A glutamate on one of the target's strands anchors this binding site, taking hydrogen bonds from both the backbone and a side chain of the starting nanobody. The target is a PilZ domain-containing protein from Acidobacteriaceae. Every structure and binding outcome here comes from computation, with nothing measured at the bench.

Target sequence: MQKFEYRSPRFPVDLPVHLTVQSATVTGRCREISKEGMKLELPKPMAAGSRGTVSMIYQDQTLEVSVRVAHAGNMHGLKFLYESDKERLAVARLVSALATPQNRLGPVLLS

Starting nanobody: DVQLVESGGGLVQPGGSLRLSCAASESNFSRYAMAWYRQGPGEQRELVAVIFSSGLIHYADSVKGRFTISRDNAKNMVYLLMSNLRPEDTAVYYCNRNSGDPWGQGTQVTVSS

Here is the predicted structure of the unmutated complex.
């Protein structure tokens, strides 16, 4: 029997992001985001299993959320840990803003 | 539930300064990003500044170089120092941890000659 897993919608983005692990912060780019997590380009590799906090902004929506590095490589896959209802709500609001087709200049303005 | 109380607003002439304060009722304030928003007459609420738990800061383009956000985690306080105020800065100013928290009553800032 094939394993079949439904995944939440994934949004390609190009947004600056800060990842803080053990009080050290690196700046990278978020390339994809969903309700489950994100894909980051980071300047240095991070070990899978590392825990930290991601900070970013999109259209006045602030996001600060606990994460775990699920996959390491050229593109890091991070999973949201959802340690509070505030984190769930923040992600939900950001994802909802990304799903709304309300760009006066179109999708290429997202940077 | 966290209660956030804004204060320090008032009437000021263009070019003047004000310092807004945001007091939190919860002691573990340092774990959260804190932001200032504003809403002018007939306008949508907009982000002014955010200070993340890491200490990283972001400003809206309209206030860069004029406003300074800071926090005092020992006192559970967030501040917005507003300098060189302009009439277009007239708004009710709110502090909030995230756009999902209930909004407080805010503090009115009026810049008028």
């Amino acid at each position: 029997m094939q394993k079949f897993e439904y995944r939440s919608p994934r949004f390609p983005v190009d947004l600056p992001v800060h990842l803080t692990v053990q009080s050290a912060t690196v700046t990278g780019r978020c390339r994809e985001i969903s309700k489950e997590g994100m894909k980051l380009e980071l300047p240095k590799p991070m070990a899978a299993g590392s825990r930290g906090t991601v900070s970013m902004i999109y259209q006045d929506q602030t996001l600060e959320v606990s994460v775990r590095v699920a996959h390491a490589g050229n593109m890091h896959g991070l999973k949201f840990l959802y340690e509070s209802d505030k984190e769930r709500l923040a992600v939900a609001r950001l994802v909802s803003a990304l799903a709304t087709p309300q760009n006066r200049l179109g999708p290429v303005l997202l940077s | 539930d966290v209660q956030l109380v804004e204060s320090g607003g008032g009437l000021v002439q263009p070019g003047g300064s004000l310092r807004l304060s945001c007091a939190a009722s919860e002691s573990n304030f340092s774990r959260y990003a804190m932001a200032w928003y504003r809403q002018g007459p007939g306008e949508q609420r907009e982000l002014v500044a955010v200070i993340f738990s890491s200490g990283l800061i972001h400003y809206a383009d309209s206030v860069k170089g004029r406003f300074t956000i800071s926090r005092d985690n020992a006192k559970n306080m967030v501040y917005l120092l507003m300098s060189n105020l302009r009439p277009e800065d007239t708004a009710v100013y709110y502090c909030n941890r995230n756009s999902g928290d209930p909004w407080g009553q805010g503090t009115q800032v009026t810049v008028s000659s």

That glutamate is the target's Glu64, held by the nanobody's Ala33 and Ser53. Nearby, the nanobody's Leu47, Val50, Phe52 and His58 cover a strand surface that includes target Ile57 and Thr62, while CDR3 reaches Lys86 on a target helix. Numbering is sequential rather than by an antibody scheme. Each round alters the working design, the best nanobody so far.

## Round 1: Position 56

Leu56 to Ile, in CDR2, raises predicted affinity. Leucine rests against target His18, and isoleucine keeps that contact while adding target Thr25. Branching closer to the backbone probably suits this patch of strand. Ile56 joins the working design.

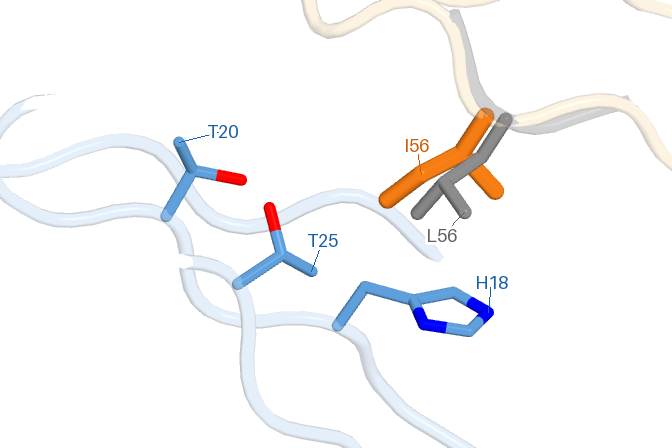
Leu56 to Ile near target His18, Thr20 and Thr25, with the old side chain in gray, the new one in orange and target residues in blue. In every panel, a dashed line is a polar contact in that particular model; the discussion ignores those that don't recur across predictions.

## Round 2: Positions 52 and 100

With Phe52 to Tyr in CDR2 and Gly100 to Asn in CDR3, computed binding goes down sharply. Phe52 had been lying across target Ser55, Ile57 and Glu64, while Gly100 only grazed target Arg93. The variant has no reliable pose to inspect. Tyrosine's hydroxyl may be hard to accommodate, but either substitution could be responsible, and both are dropped.

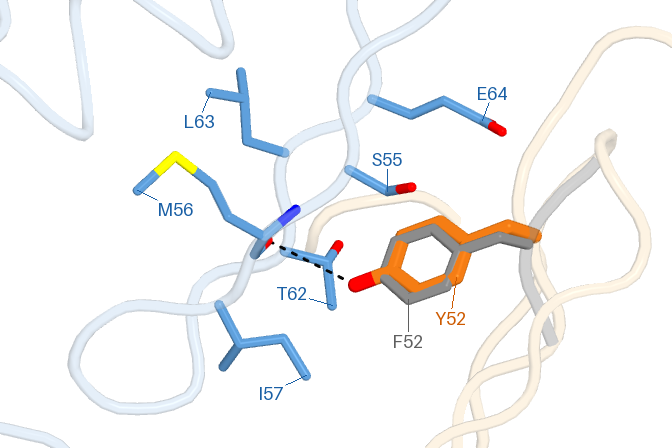
Phe52 to Tyr, with target Ser55, Ile57, Thr62 and Glu64.

## Round 3: Positions 32 and 33

Tyr32 to Gln and Ala33 to Leu, both in CDR1, give what is expected to be a stronger binder. Position 32 just brushes target Glu64 before and after. Leu33 keeps alanine's packing and backbone hydrogen bond to that glutamate, and also reaches target Thr62. The added nonpolar contact is the likelier explanation, though neither change is tested alone. Both are kept.

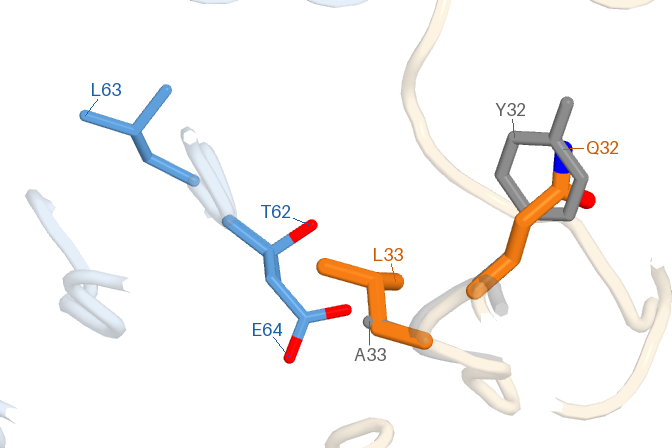
Ala33 to Leu and Tyr32 to Gln, beside target Thr62, Leu63 and Glu64.

## Round 4: Positions 98 and 101

Predicted affinity falls steeply with Asn98 to Trp and Asp101 to Glu in CDR3. Asn98 had little contact, whereas tryptophan leans on target Lys86. Asp101's salt bridge to that lysine disappears, Glu101 finds no lasting partner, and the pose shifts. The bulky ring may displace the loop, or the longer acid may fit poorly. Neither carries forward.

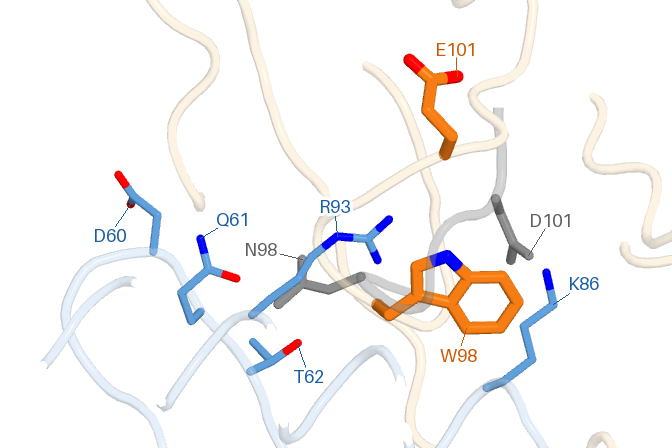
Asn98 to Trp and Asp101 to Glu, with target Gln61, Thr62, Lys86 and Arg93.

## Round 5: Position 98

Asn98 to Asp leaves computed binding essentially unchanged. Asparagine skims target Thr62 and Ala90, while aspartate forms a salt bridge with target Arg93. Surface charge pairs often gain little over the water they displace, which may apply here. Asn98 stays.

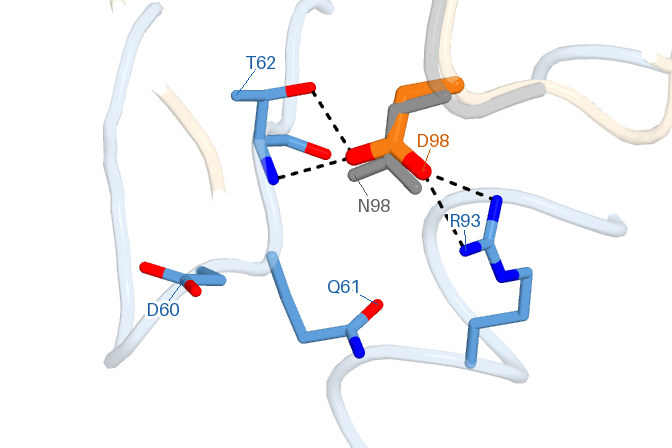
Asn98 to Asp, near target Thr62 and Arg93.

## Round 6: Position 31

For Arg31 to Phe in CDR1, the predicted effect is neutral. Arginine only brushes target Glu64 in this pose, and phenylalanine makes no consistent contact, so little seems to be lost or gained. The working design keeps Arg31.

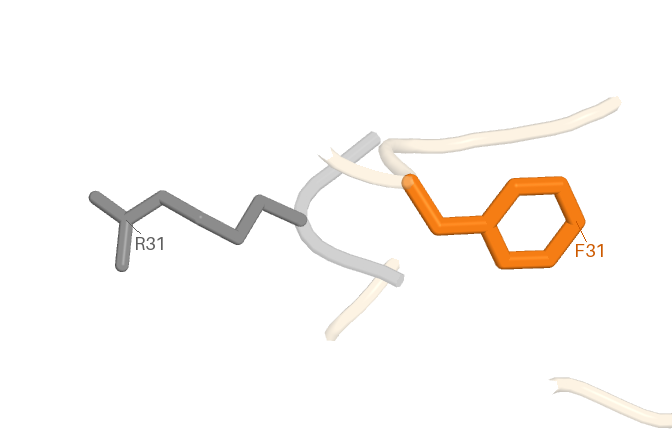
Arg31 to Phe, with the old binder laid onto the new pose and no target residue close enough to draw.

## Round 7: Position 50

Val50 to Ile, in CDR2, is expected to make a much weaker binder. Both side chains sit against target Thr62, but with isoleucine the nanobody's framework Leu47 loses its own contact with that threonine. The space appears too tight for even one more carbon, and valine remains.

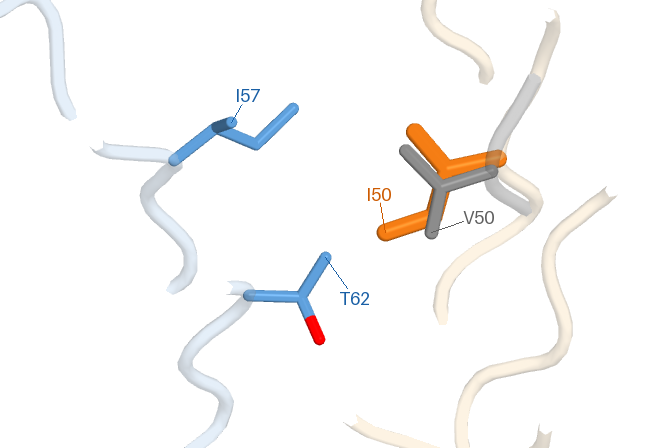
Val50 to Ile, facing target Ile57 and Thr62.

## Round 8: Positions 52 and 56

Combining Phe52 to Met with Ile56 to Phe sends computed binding far down. Methionine keeps target Ser55 and Ile57 but trades Glu64 for His18. Phe56 has the same partners as isoleucine, target His18 and Thr25. The nanobody's Ser54 gains target Thr25, while its Val50 loses target Thr62. CDR2 seems to settle away from the central strand, and the pair is discarded.

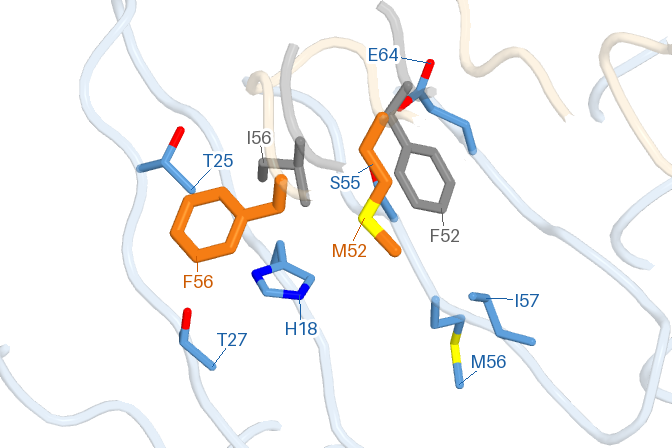
Phe52 to Met and Ile56 to Phe, with target His18, Thr25, Ser55, Ile57 and Glu64.

## Round 9: Positions 52 and 97

The predicted effect of Phe52 to Met with Arg97 to Lys is strongly negative. Methionine again exchanges target Glu64 for His18. In CDR3, Arg97 sat near the like-charged target Lys86, whereas Lys97 only grazes target Thr62. The nanobody's Leu47 loses target Ile57, and Val50 again loses target Thr62. The repeated pattern casts suspicion on methionine without isolating it. Neither change is kept.

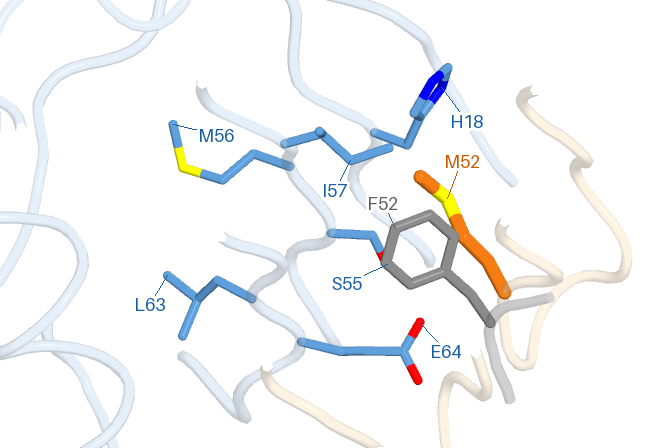
Phe52 to Met, among target His18, Ser55, Ile57 and Glu64.

## Round 10: Position 52

On its own, Phe52 to Ile makes predicted affinity fall sharply. The ring's contacts with target Ser55, Ile57 and Glu64 give way to a complex that cannot be placed with confidence. Being hydrophobic is apparently not enough. Alongside the tyrosine and methionine variants, this suggests a need for a flat, wholly nonpolar ring. Phe52 stays.

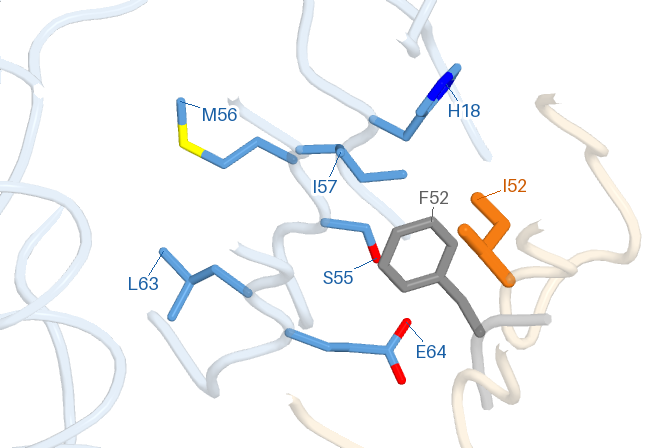
Phe52 to Ile, with target Ser55, Ile57 and Glu64.

## Round 11: Positions 99 and 100

Computed binding goes up with Ser99 to Lys and Gly100 to Phe. The small original residues hardly reach target Leu89 and Arg93. Lys99 hydrogen-bonds to the backbone of target Gln59 and lies along target Asp60 and Gln61, while Phe100 packs against target Gln61 and Arg93. A positive charge plausibly suits this acidic loop, and a ring offers a broad face to those long side chains. The credit cannot be divided, and both enter the working design.

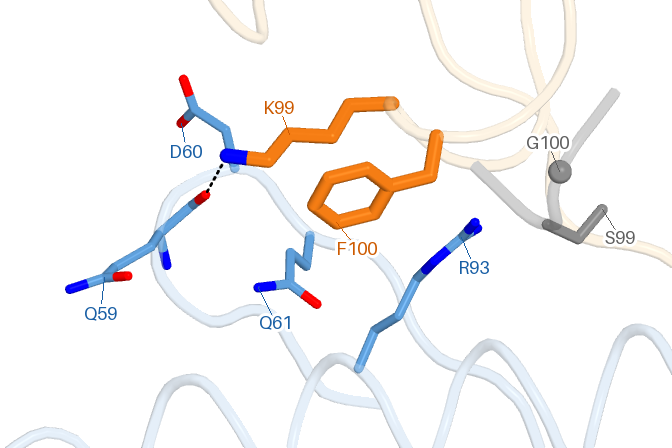
Ser99 to Lys and Gly100 to Phe near target Gln59, Asp60, Gln61 and Arg93, with the old binder laid onto the new pose.

## Round 12: Positions 31 and 50

Arg31 to Gln together with Val50 to Phe produces a large decrease in predicted affinity. In the updated working design, Arg31 forms a salt bridge with target Glu83, which glutamine gives up. Phe50 retains valine's contacts with target Ile57 and Thr62, but its neighbors suffer. The nanobody's Leu33 loses target Leu63, and Leu47 loses both target Ile57 and its backbone hydrogen bond to target Asp60. Crowding would fit round 7, though the lost salt bridge may contribute. Both are dropped.

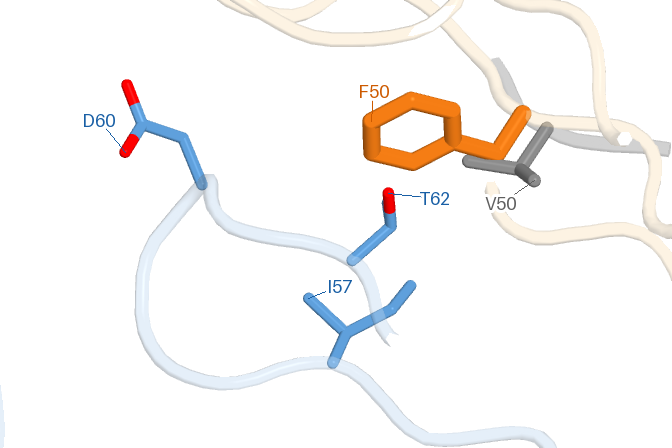
Val50 to Phe, with target Ile57, Asp60 and Thr62.

## Round 13: Position 32

Predicted affinity holds steady with Gln32 to His. Like tyrosine and glutamine, histidine has only glancing contact with target Glu64, suggesting that this position matters little. The nanobody's Arg97 is no longer close to target Lys86, with no evident benefit. Gln32 is retained.

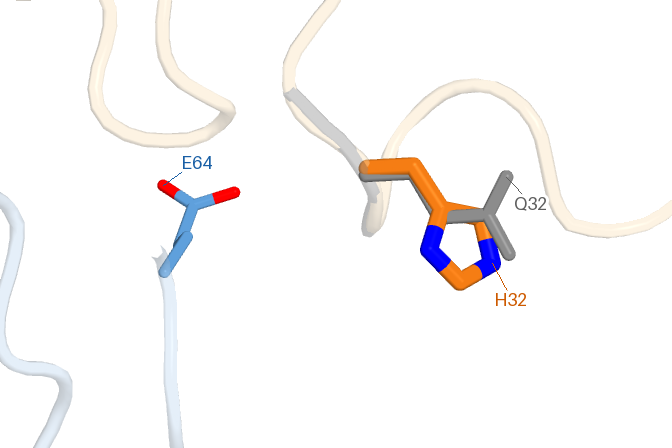
Gln32 to His, next to target Glu64.

## Round 14: Positions 54 and 58

Ser54 to Asn and His58 to Ser, both in CDR2, yield what is expected to be a weaker binder. Position 54 goes from packing against target Thr20 to hydrogen-bonding with it, while Ser58 scarcely reaches target Ile57, which histidine covered. Uncovering that hydrophobic side chain may cost more than the new bond returns. The working design is unchanged.

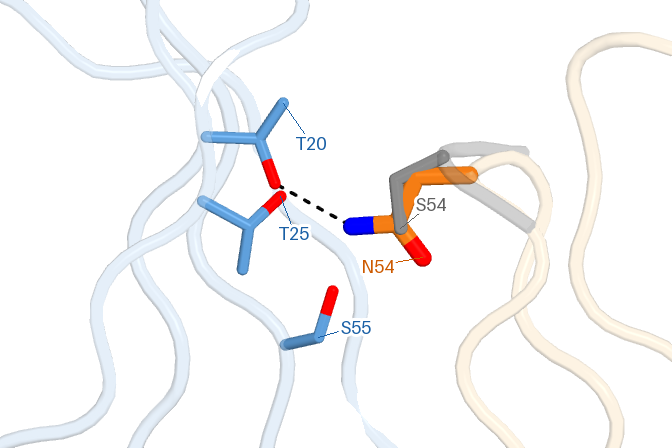
Ser54 to Asn, near target Thr20, Thr25 and Ser55.

## Round 15: Positions 98 and 100

With Asn98 to Asp and Phe100 to Leu, predicted affinity falls a long way. Asn98 now hydrogen-bonds to the backbone of target Thr62, and aspartate instead bonds to its side chain and packs against it. Leu100 leaves target Gln61 and Arg93 for Lys86 and Leu89 on the helix. The nanobody's Leu33 loses target Thr62 and Leu63, and its framework Tyr37 loses a hydrogen bond to the backbone of target Asp60.

Aspartate made no difference in round 5, but its surroundings have since changed, so either substitution may contribute. Neither is adopted.

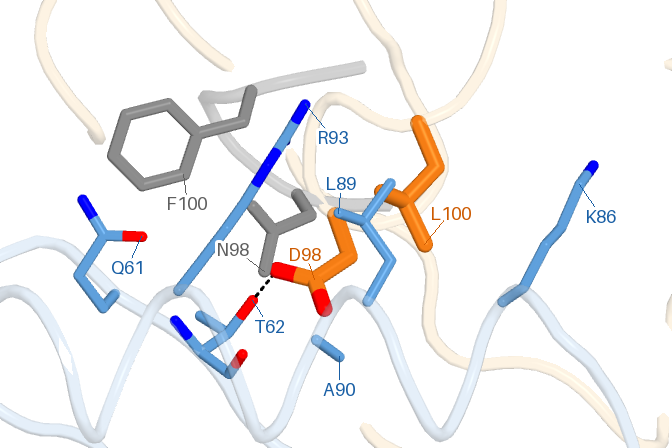
Asn98 to Asp and Phe100 to Leu, with target Gln61, Thr62, Lys86, Leu89 and Arg93.

## Round 16: Positions 56 and 100

The predicted effect is negative for Ile56 to Phe with Phe100 to Leu. Phe56 keeps target His18 but loses Thr25. Leu100 touches target Lys86, Leu89 and Arg93, again leaving Gln61. The nanobody's Asn98 gains a backbone hydrogen bond to target Arg93, but Leu33 loses target Leu63, and the hydrogen bonds from Tyr37 to target Asp60 and Arg97 to target Thr62 disappear. Leucine may draw CDR3 toward the helix at the strand's expense, although it is never tested alone. Both are set aside.

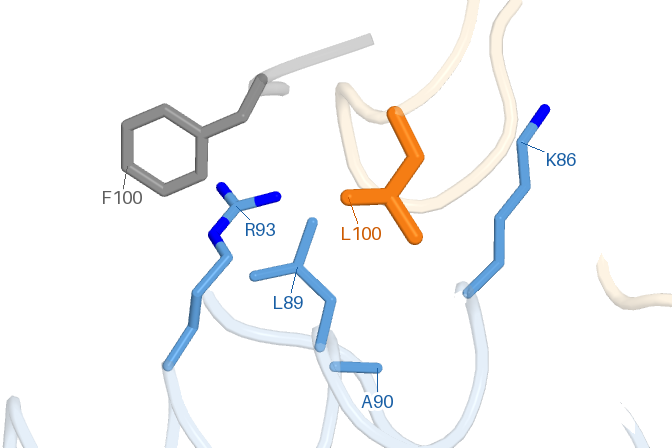
Phe100 to Leu near target Lys86, Leu89 and Arg93, with the old binder laid onto the new pose.

## The resulting design

The best design overall comes from round 11 and carries Tyr32 to Gln, Ala33 to Leu, Leu56 to Ile, Ser99 to Lys and Gly100 to Phe. It is expected to be a much stronger binder than the starting nanobody, and its interface is modelled with confidence.

Final nanobody: DVQLVESGGGLVQPGGSLRLSCAASESNFSRQLMAWYRQGPGEQRELVAVIFSSGIIHYADSVKGRFTISRDNAKNMVYLLMSNLRPEDTAVYYCNRNKFDPWGQGTQVTVSS

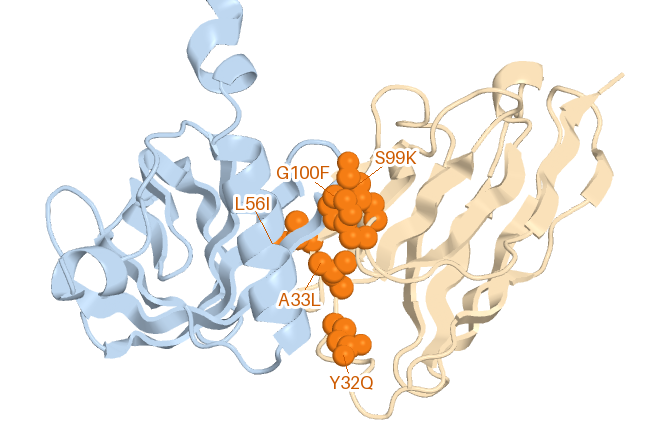
The whole final complex, with the target in pale blue, the binder in pale orange and side chains that differ from the start as orange spheres.

## What this target wants

The predictions favor a close fit along the target's stretch from Ser55 to Glu64. On the nanobody, that means Phe52's nonpolar ring, a compact Val50, and Leu47 and His58 covering target Ile57. Ser53 and the backbone of residue 33 hold target Glu64, while Tyr37, Leu47, Arg97 and Asn98 hydrogen-bond to target Asp60 and Thr62.

Around that core, the models prefer isoleucine at nanobody position 56 and, each as part of a pair, leucine at 33, lysine at 99 and phenylalanine at 100. Position 32 appears tolerant, and an added salt bridge does not by itself ensure higher predicted affinity.

The predictions argue against enlarging Val50, replacing Phe52, uncovering target Ile57, or gaining contacts on the target's helix at the cost of those along its central strand.